Biochemist: Which surface of the target does this nanobody cover? The target is the Trk system potassium uptake protein TrkA from Bacillota: MYIIIIGCGRLGSMLAEDLSDSGHNISIVDREAKNLATLGSGFNGLRIKGIEFDNDILIEAGIKNADYIISATPDDNINITVALIAKRIFQVPRIIARINDPKKKRVYDGLGIETINPTELSVYILKSRIEENPK

The starting binder is: QVQLVESGGGLVQAGGSLRLSCAASGSTFDISLMGWYRQAPGKQRELVATILNSIFIYYADSVKGRFTISRDNAKNTVYLQMNSLKPEDTAVYYCRHDAIGGDVYSDYWGQGTQVTVSS

In silico complex, binder last:
Amino acid sequence: MYIIIIGCGRLGSMLAEDLSDSGHNISIVDREAKNLATLGSGFNGLRIKGIEFDNDILIEAGIKNADYIISATPDDNINITVALIAKRIFQVPRIIARINDPKKKRVYDGLGIETINPTELSVYILKSRIEENPK
Amino acid sequence: QVQLVESGGGLVQAGGSLRLSCAASGSTFDISLMGWYRQAPGKQRELVATILNSIFIYYADSVKGRFTISRDNAKNTVYLQMNSLKPEDTAVYYCRHDAIGGDVYSDYWGQGTQVTVSS
Repeated sequence: MYIIIIGCGRLGSMLAEDLSDSGHNISIVDREAKNLATLGSGFNGLRIKGIEFDNDILIEAGIKNADYIISATPDDNINITVALIAKRIFQVPRIIARINDPKKKRVYDGLGIETINPTELSVYILKSRIEENPK
Repeated sequence: QVQLVESGGGLVQAGGSLRLSCAASGSTFDISLMGWYRQAPGKQRELVATILNSIFIYYADSVKGRFTISRDNAKNTVYLQMNSLKPEDTAVYYCRHDAIGGDVYSDYWGQGTQVTVSS
């Protein structure tokens, strides 16, 4: 698959490396060169420095031909903006957006965009482990 | 609440120009994607041009170089300057507004304005 990852923080960089190791074609975008520099030497994808919602940057990342885009920055407004562009302008088939503020779920529900909240997922799993039989 | 008011359609000769406008009433928005779609009879509605806030602009390939989208943020109004019009541009043109203010998403369409380009 051809996959675009927006944001090269902890989530984005780990996801990019794992998917590249699995043989997918990855483009990852971050406005900070230092964030892109955290990608290991085994990453065989495209590193793009630029503004995450810039038209030329998204086209360079291959948004016109992408199967998936994941907006994975720590900034909900960037994630919403990129998801909106991907859905309305480029009609990317699969869009997943990271939620940092859980109140933003309502925005994505209205747009019909799949989301993930990493903190909420972690809490769910931890609570399940704690409330399971503590033997 | 957002209400879209379109104007500027009409009949024009090929090679001519028209200027469409679309004014949104309502609140200030954190994220605002406003733009124009068109639908010719028997065709699917297609995106023509759109502008996100004041910085991201997209044009369909069929209109690039001939159409210009612009926005007056103080009036929440988007304009479509259509030059070098062709009979193929004949369609109903719809304004669309995807707006996010705080945690609220809204999606509005205008009622449409007819553009007819005679040969």

Structural biologist: It covers a mostly helical face, where TrkA's hydrophobic L84, I85, I89, F90, V107 and L111 lie alongside its positively charged R88 and K104. Every structure and outcome here is a computed prediction, not a measurement. Numbering runs sequentially along each chain, without an antibody scheme.

Biochemist: Trial 1 changes the binder's I to V at position 31, D to Q at 103 and D to I at 107. Is that tolerated without loss of affinity?

Structural biologist: No, predicted affinity falls sharply. Originally, I31 touches TrkA's N77 and I80, while D103 and D107 form salt bridges with its K104 and R88. The variant cannot be placed reliably, so the cause is unclear. The starting design remains the current lead.

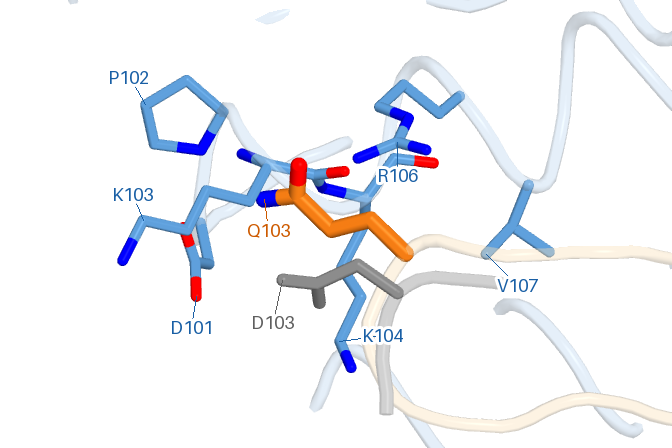
D to Q at 103, overlaid on the earlier pose, with the old side chain gray, the new one orange and target residues, including K103 and K104, blue. Dashes in these pictures mark polar contacts in a single prediction; the text goes by what most predictions agree on, which may be fewer bonds.

Biochemist: Would I to T at position 55 make it bind any differently?

Structural biologist: Yes, more strongly in the prediction, and this becomes the current lead. Neither residue at this CDR2 position holds a steady contact. Binder L52 loses packing against TrkA's I85, and binder F56 against its F53, so the contacts don't explain the gain.

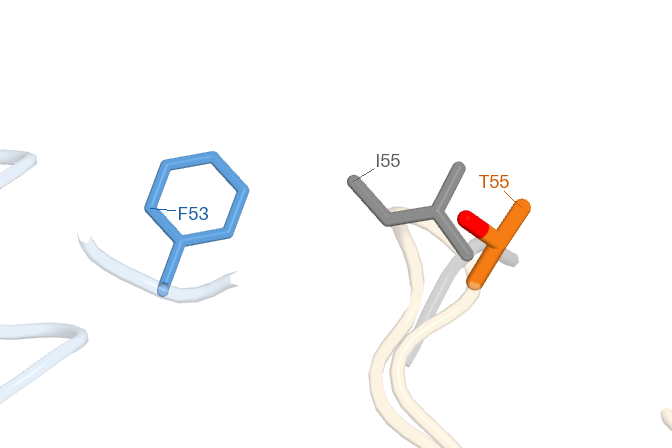
I to T at 55, with target F53.

Biochemist: Suppose S goes to R at position 54, I to L at 100 and D to E at 103. Is that an upgrade?

Structural biologist: No, a large predicted downgrade. R54 gives up a glancing contact with TrkA's F53, while L100 still meets its I80 and V107. Target K104 loses both the salt bridge from position 103 and a hydrogen bond from binder G102's backbone. Which change matters is unresolved.

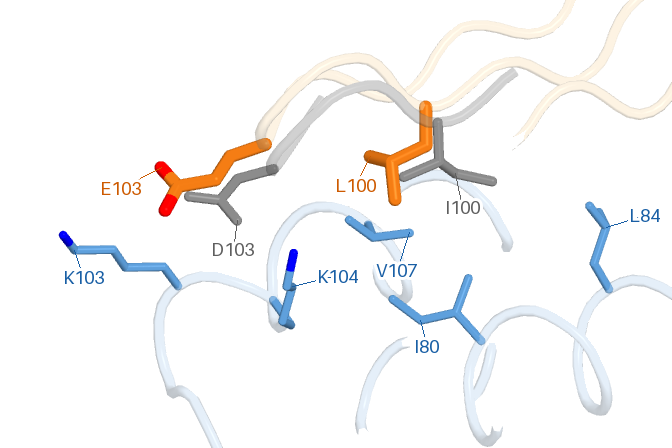
D to E at 103 and I to L at 100, with target I80, K103, K104 and V107.

Biochemist: Does Y to E at position 105 sacrifice binding strength?

Structural biologist: Yes, a great deal of predicted strength. This CDR3 tyrosine lies against TrkA's V107, G110 and L111 and hydrogen-bonds to its R88. Glutamate keeps none of that, and binder L33 and R96 also stop packing against R88. A negative charge apparently cannot replace a ring on this nonpolar patch.

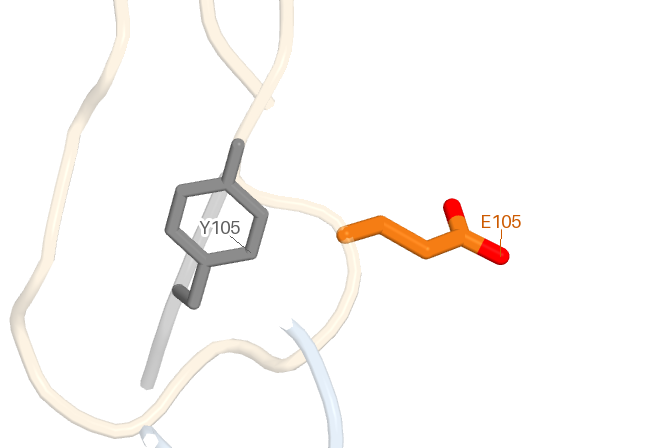
Y to E at 105, with the old binder overlaid on the new pose.

Biochemist: With T to I at position 50, does it bind more tightly or more loosely than the current lead?

Structural biologist: More loosely, as modelled. Both side chains in CDR2 touch TrkA's I89, so the contacts offer no clear reason. Isoleucine may be too bulky here, despite its hydrophobic partner.

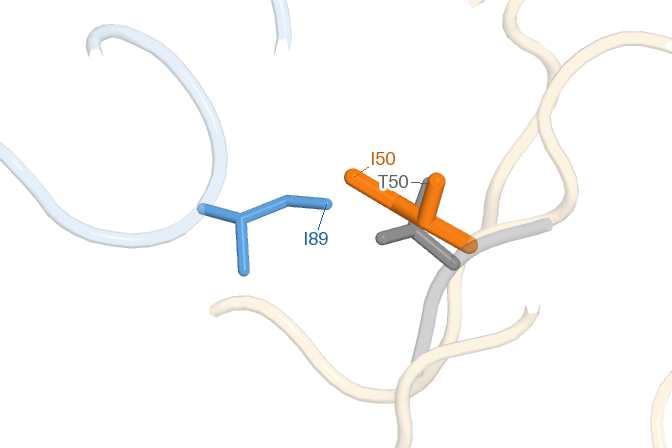
T to I at 50, with target I89.

Biochemist: Trial 6 has L to N at position 52, F to L at 56 and D to K at 107. Are those tolerated?

Structural biologist: No, computed affinity drops steeply, and no dependable pose emerges. In the current lead, L52 grazes TrkA's T81 and I85, F56 nestles against its N55, I85, I89 and F90, and D107 pairs with its R88. Removing the ring or putting lysine near that arginine could hurt, but neither is tested alone.

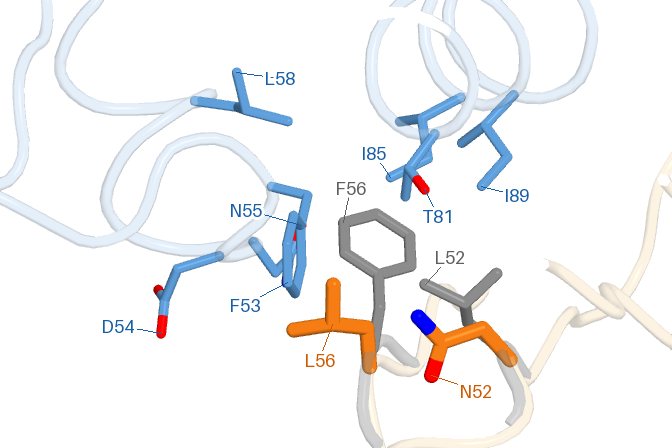
F to L at 56 and L to N at 52, overlaid on the earlier pose, with target N55, T81, I85 and I89.

Biochemist: Would T to I at position 50, D to N at 103 and Y to F at 105 together alter binding?

Structural biologist: Yes, it is predicted to be far weaker. I50 still touches TrkA's I89, though binder L47 no longer does. N103 trades the salt bridge to target K104 for a hydrogen bond. F105 keeps the ring's packing but loses the hydrogen bond to target R88. The drop exceeds that from I50 alone, so the missing hydroxyl may contribute.

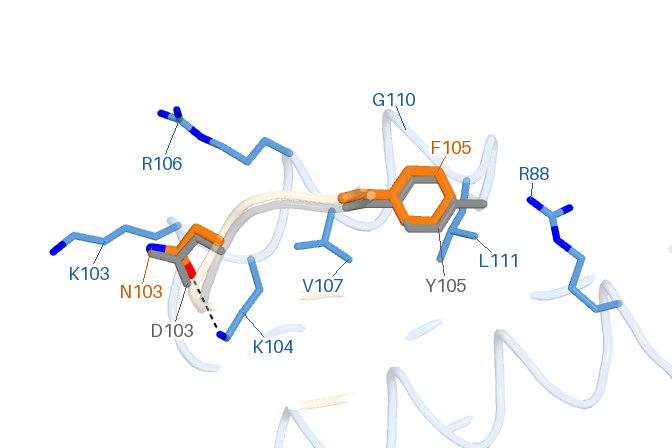
Y to F at 105 and D to N at 103, with target R88, K104, V107 and L111.

Biochemist: Suppose the edits are S to H at position 54, F to Y at 56 and G to F at 102. An upgrade?

Structural biologist: No, a predicted downgrade. Neither H54 nor F102 finds a steady partner, and Y56 shifts from TrkA's N55, I85, I89 and F90 to its F53 and D54. A hydroxyl may suit that largely hydrophobic patch poorly, although the accompanying edits prevent a firm conclusion.

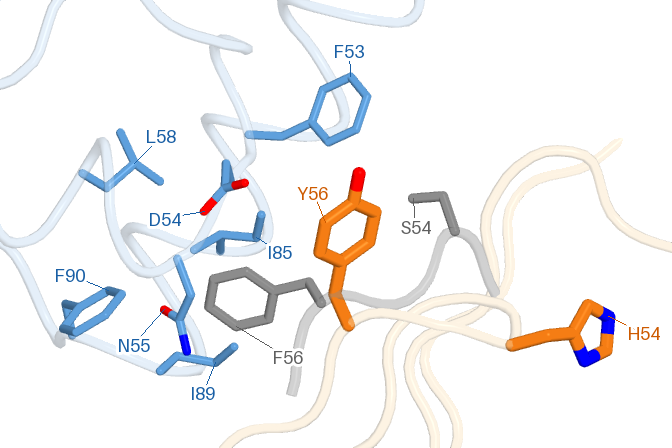
F to Y at 56 and S to H at 54, with target F53, D54, I85, I89 and F90.

Biochemist: Does Y to N at position 105 cost binding strength?

Structural biologist: Yes, the expected loss is large, and the binder's placement becomes uncertain. Asparagine can form hydrogen bonds, but it is probably too short and polar to reach TrkA's R88 while covering its V107 and L111, as tyrosine does.

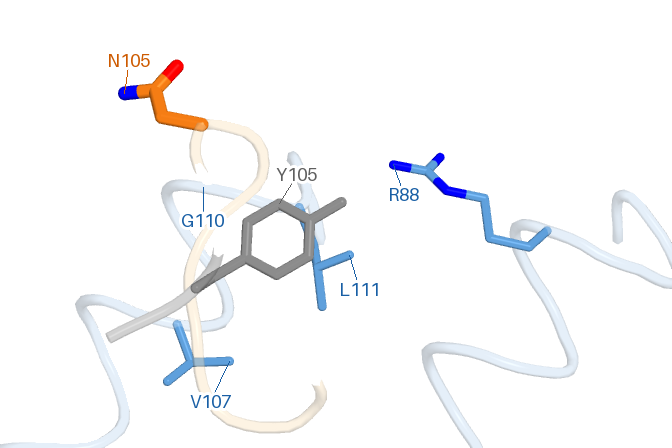
Y to N at 105, overlaid on the earlier pose, with target R88, V107, G110 and L111.

Biochemist: Trial 10 combines Y to F at position 58, G to S at 102 and D to N at 103. Tighter or looser?

Structural biologist: Neither; predicted binding is about the same, so the current lead stays. F58 retains the packing against TrkA's I89 and F90, suggesting this hydroxyl is dispensable. S102 loses the backbone hydrogen bond to target K104, and N103 hydrogen-bonds to that lysine in place of the salt bridge. Binder D107's salt bridge with target R88 also disappears without evident cost.

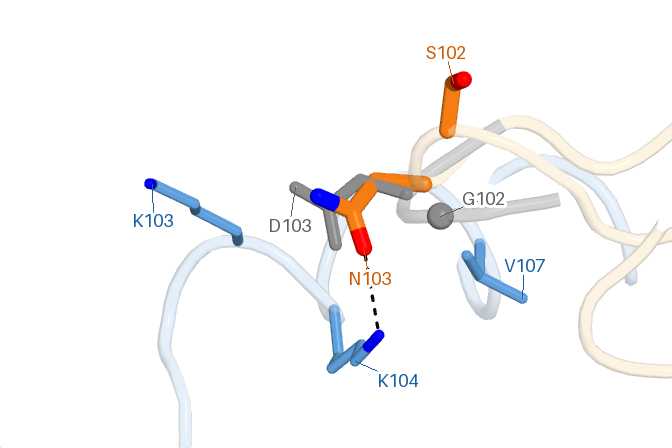
D to N at 103 and G to S at 102, with target K103, K104 and V107.

Biochemist: Does affinity hold with I to Y at position 57, R to Y at 96 and G to R at 102?

Structural biologist: No, modelled affinity falls. Positions 57 and 102 keep their backbone hydrogen bonds to TrkA's N55 and K104. Y96 still rests against target R88 and removes a close pairing of positive charges, so the contacts don't account for the loss. Arginine at 102 might be unwelcome near TrkA's lysines.

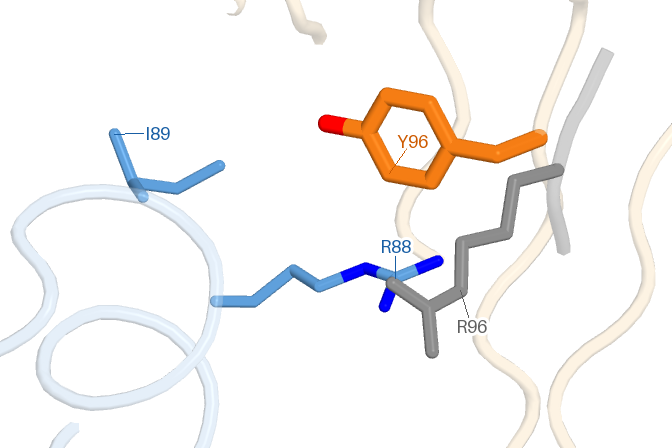
R to Y at 96, with target R88 and I89.

Biochemist: Would G to N at position 102, alone, make any difference?

Structural biologist: Essentially none to predicted binding, and it isn't kept. The backbone hydrogen bond to TrkA's K104 goes, as does binder D103's packing against its K103, which suggests that neither contributes much.

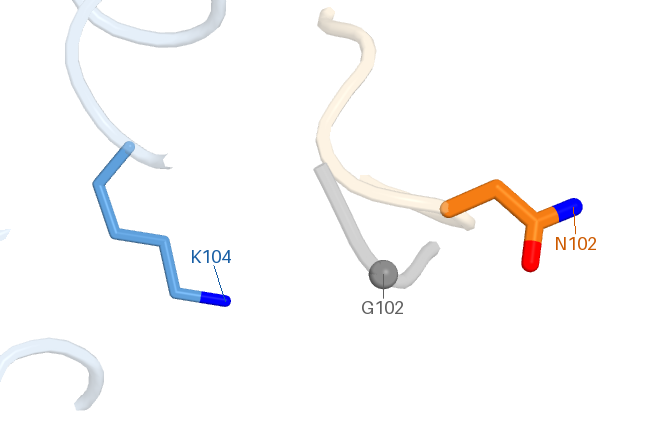
G to N at 102, with target K104.

Biochemist: Suppose someone swaps D to T at position 103. Is that an upgrade?

Structural biologist: No, more of a wash in the prediction, so the current lead stands. Threonine still touches TrkA's K103 but gives up the salt bridge with its K104. It also removes a negative charge near target D101, so lost attraction and relieved repulsion may cancel.

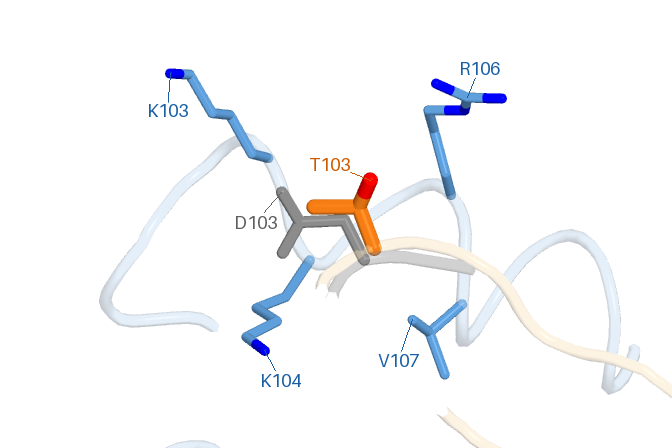
D to T at 103, with target K103, K104, R106 and V107.

Biochemist: Do T to L at position 55, I to V at 100 and G to D at 102 sacrifice strength?

Structural biologist: No, predicted strength improves, and all three enter the current lead. Where threonine has no steady partner, L55 lies against TrkA's loop residues I51, F53 and D54 and forms a backbone-to-backbone hydrogen bond with its N55. Binder L52 also gains contact with F53. V100 keeps target V107 but loses I80, and D102 loses the backbone bond to target K104. The new loop packing is a plausible source of the gain, though no variant isolates it.

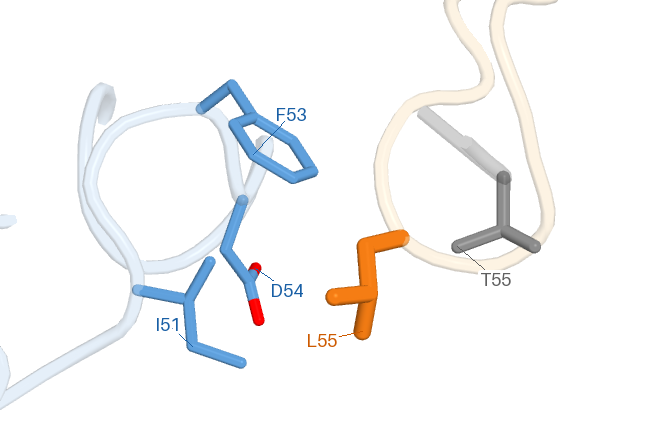
T to L at 55, with the old binder overlaid on the new pose, beside target I51, F53 and D54.

Biochemist: With R to K at position 96, D to G at 103 and S to G at 106, is binding tighter or looser?

Structural biologist: Neither; it is expected to bind about as well, and the edits aren't kept. K96 stays near TrkA's R88 but no longer packs against it, nor do binder L33 and D98. G103 loses the salt bridge to target K104 and only brushes its R106 and V107. Binder position 106 has no steady contact either way.

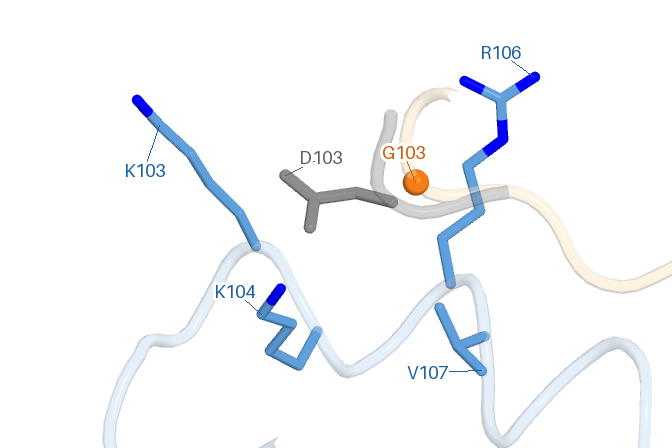
D to G at 103, with target K103, K104, R106 and V107.

Biochemist: Which design comes out best overall?

Structural biologist: The one from trial 14, which has a confidently modelled interface and better predicted binding than the start. Its net edits are I to L at position 55, I to V at 100 and G to D at 102: QVQLVESGGGLVQAGGSLRLSCAASGSTFDISLMGWYRQAPGKQRELVATILNSLFIYYADSVKGRFTISRDNAKNTVYLQMNSLKPEDTAVYYCRHDAVGDDVYSDYWGQGTQVTVSS

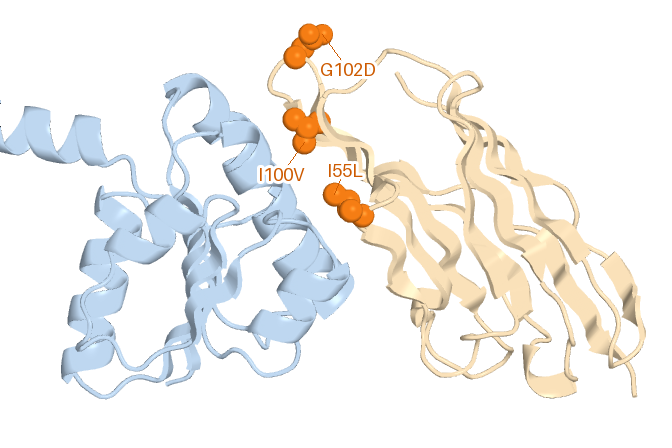
The whole final complex, with the target pale blue, the binder pale orange and side chains that differ from the start as orange spheres.

Biochemist: What does this target want from a binder?

Structural biologist: The predictions favor hydrophobic coverage with a few well-placed polar groups. The clearest preference is tyrosine at binder position 105, its ring on TrkA's V107, G110 and L111 and its hydroxyl available to R88. Binder D98, never edited, also forms a salt bridge with that arginine.

In CDR2, they favor phenylalanine at 56 and an aromatic ring at 58 over TrkA's I89 and F90, plus leucine at 55 against the loop around its F53, though that evidence comes from combined edits. Binder positions 102 and 103 accept several small or polar residues, and their bonds to target K104 appear optional.

The predictions argue against replacing binder Y105 with a smaller polar or acidic residue, or enlarging T50 to isoleucine. More tentatively, avoid bulky residues at binder position 54 and replacing F56 or D107, since every combination containing such an edit is predicted to bind more weakly.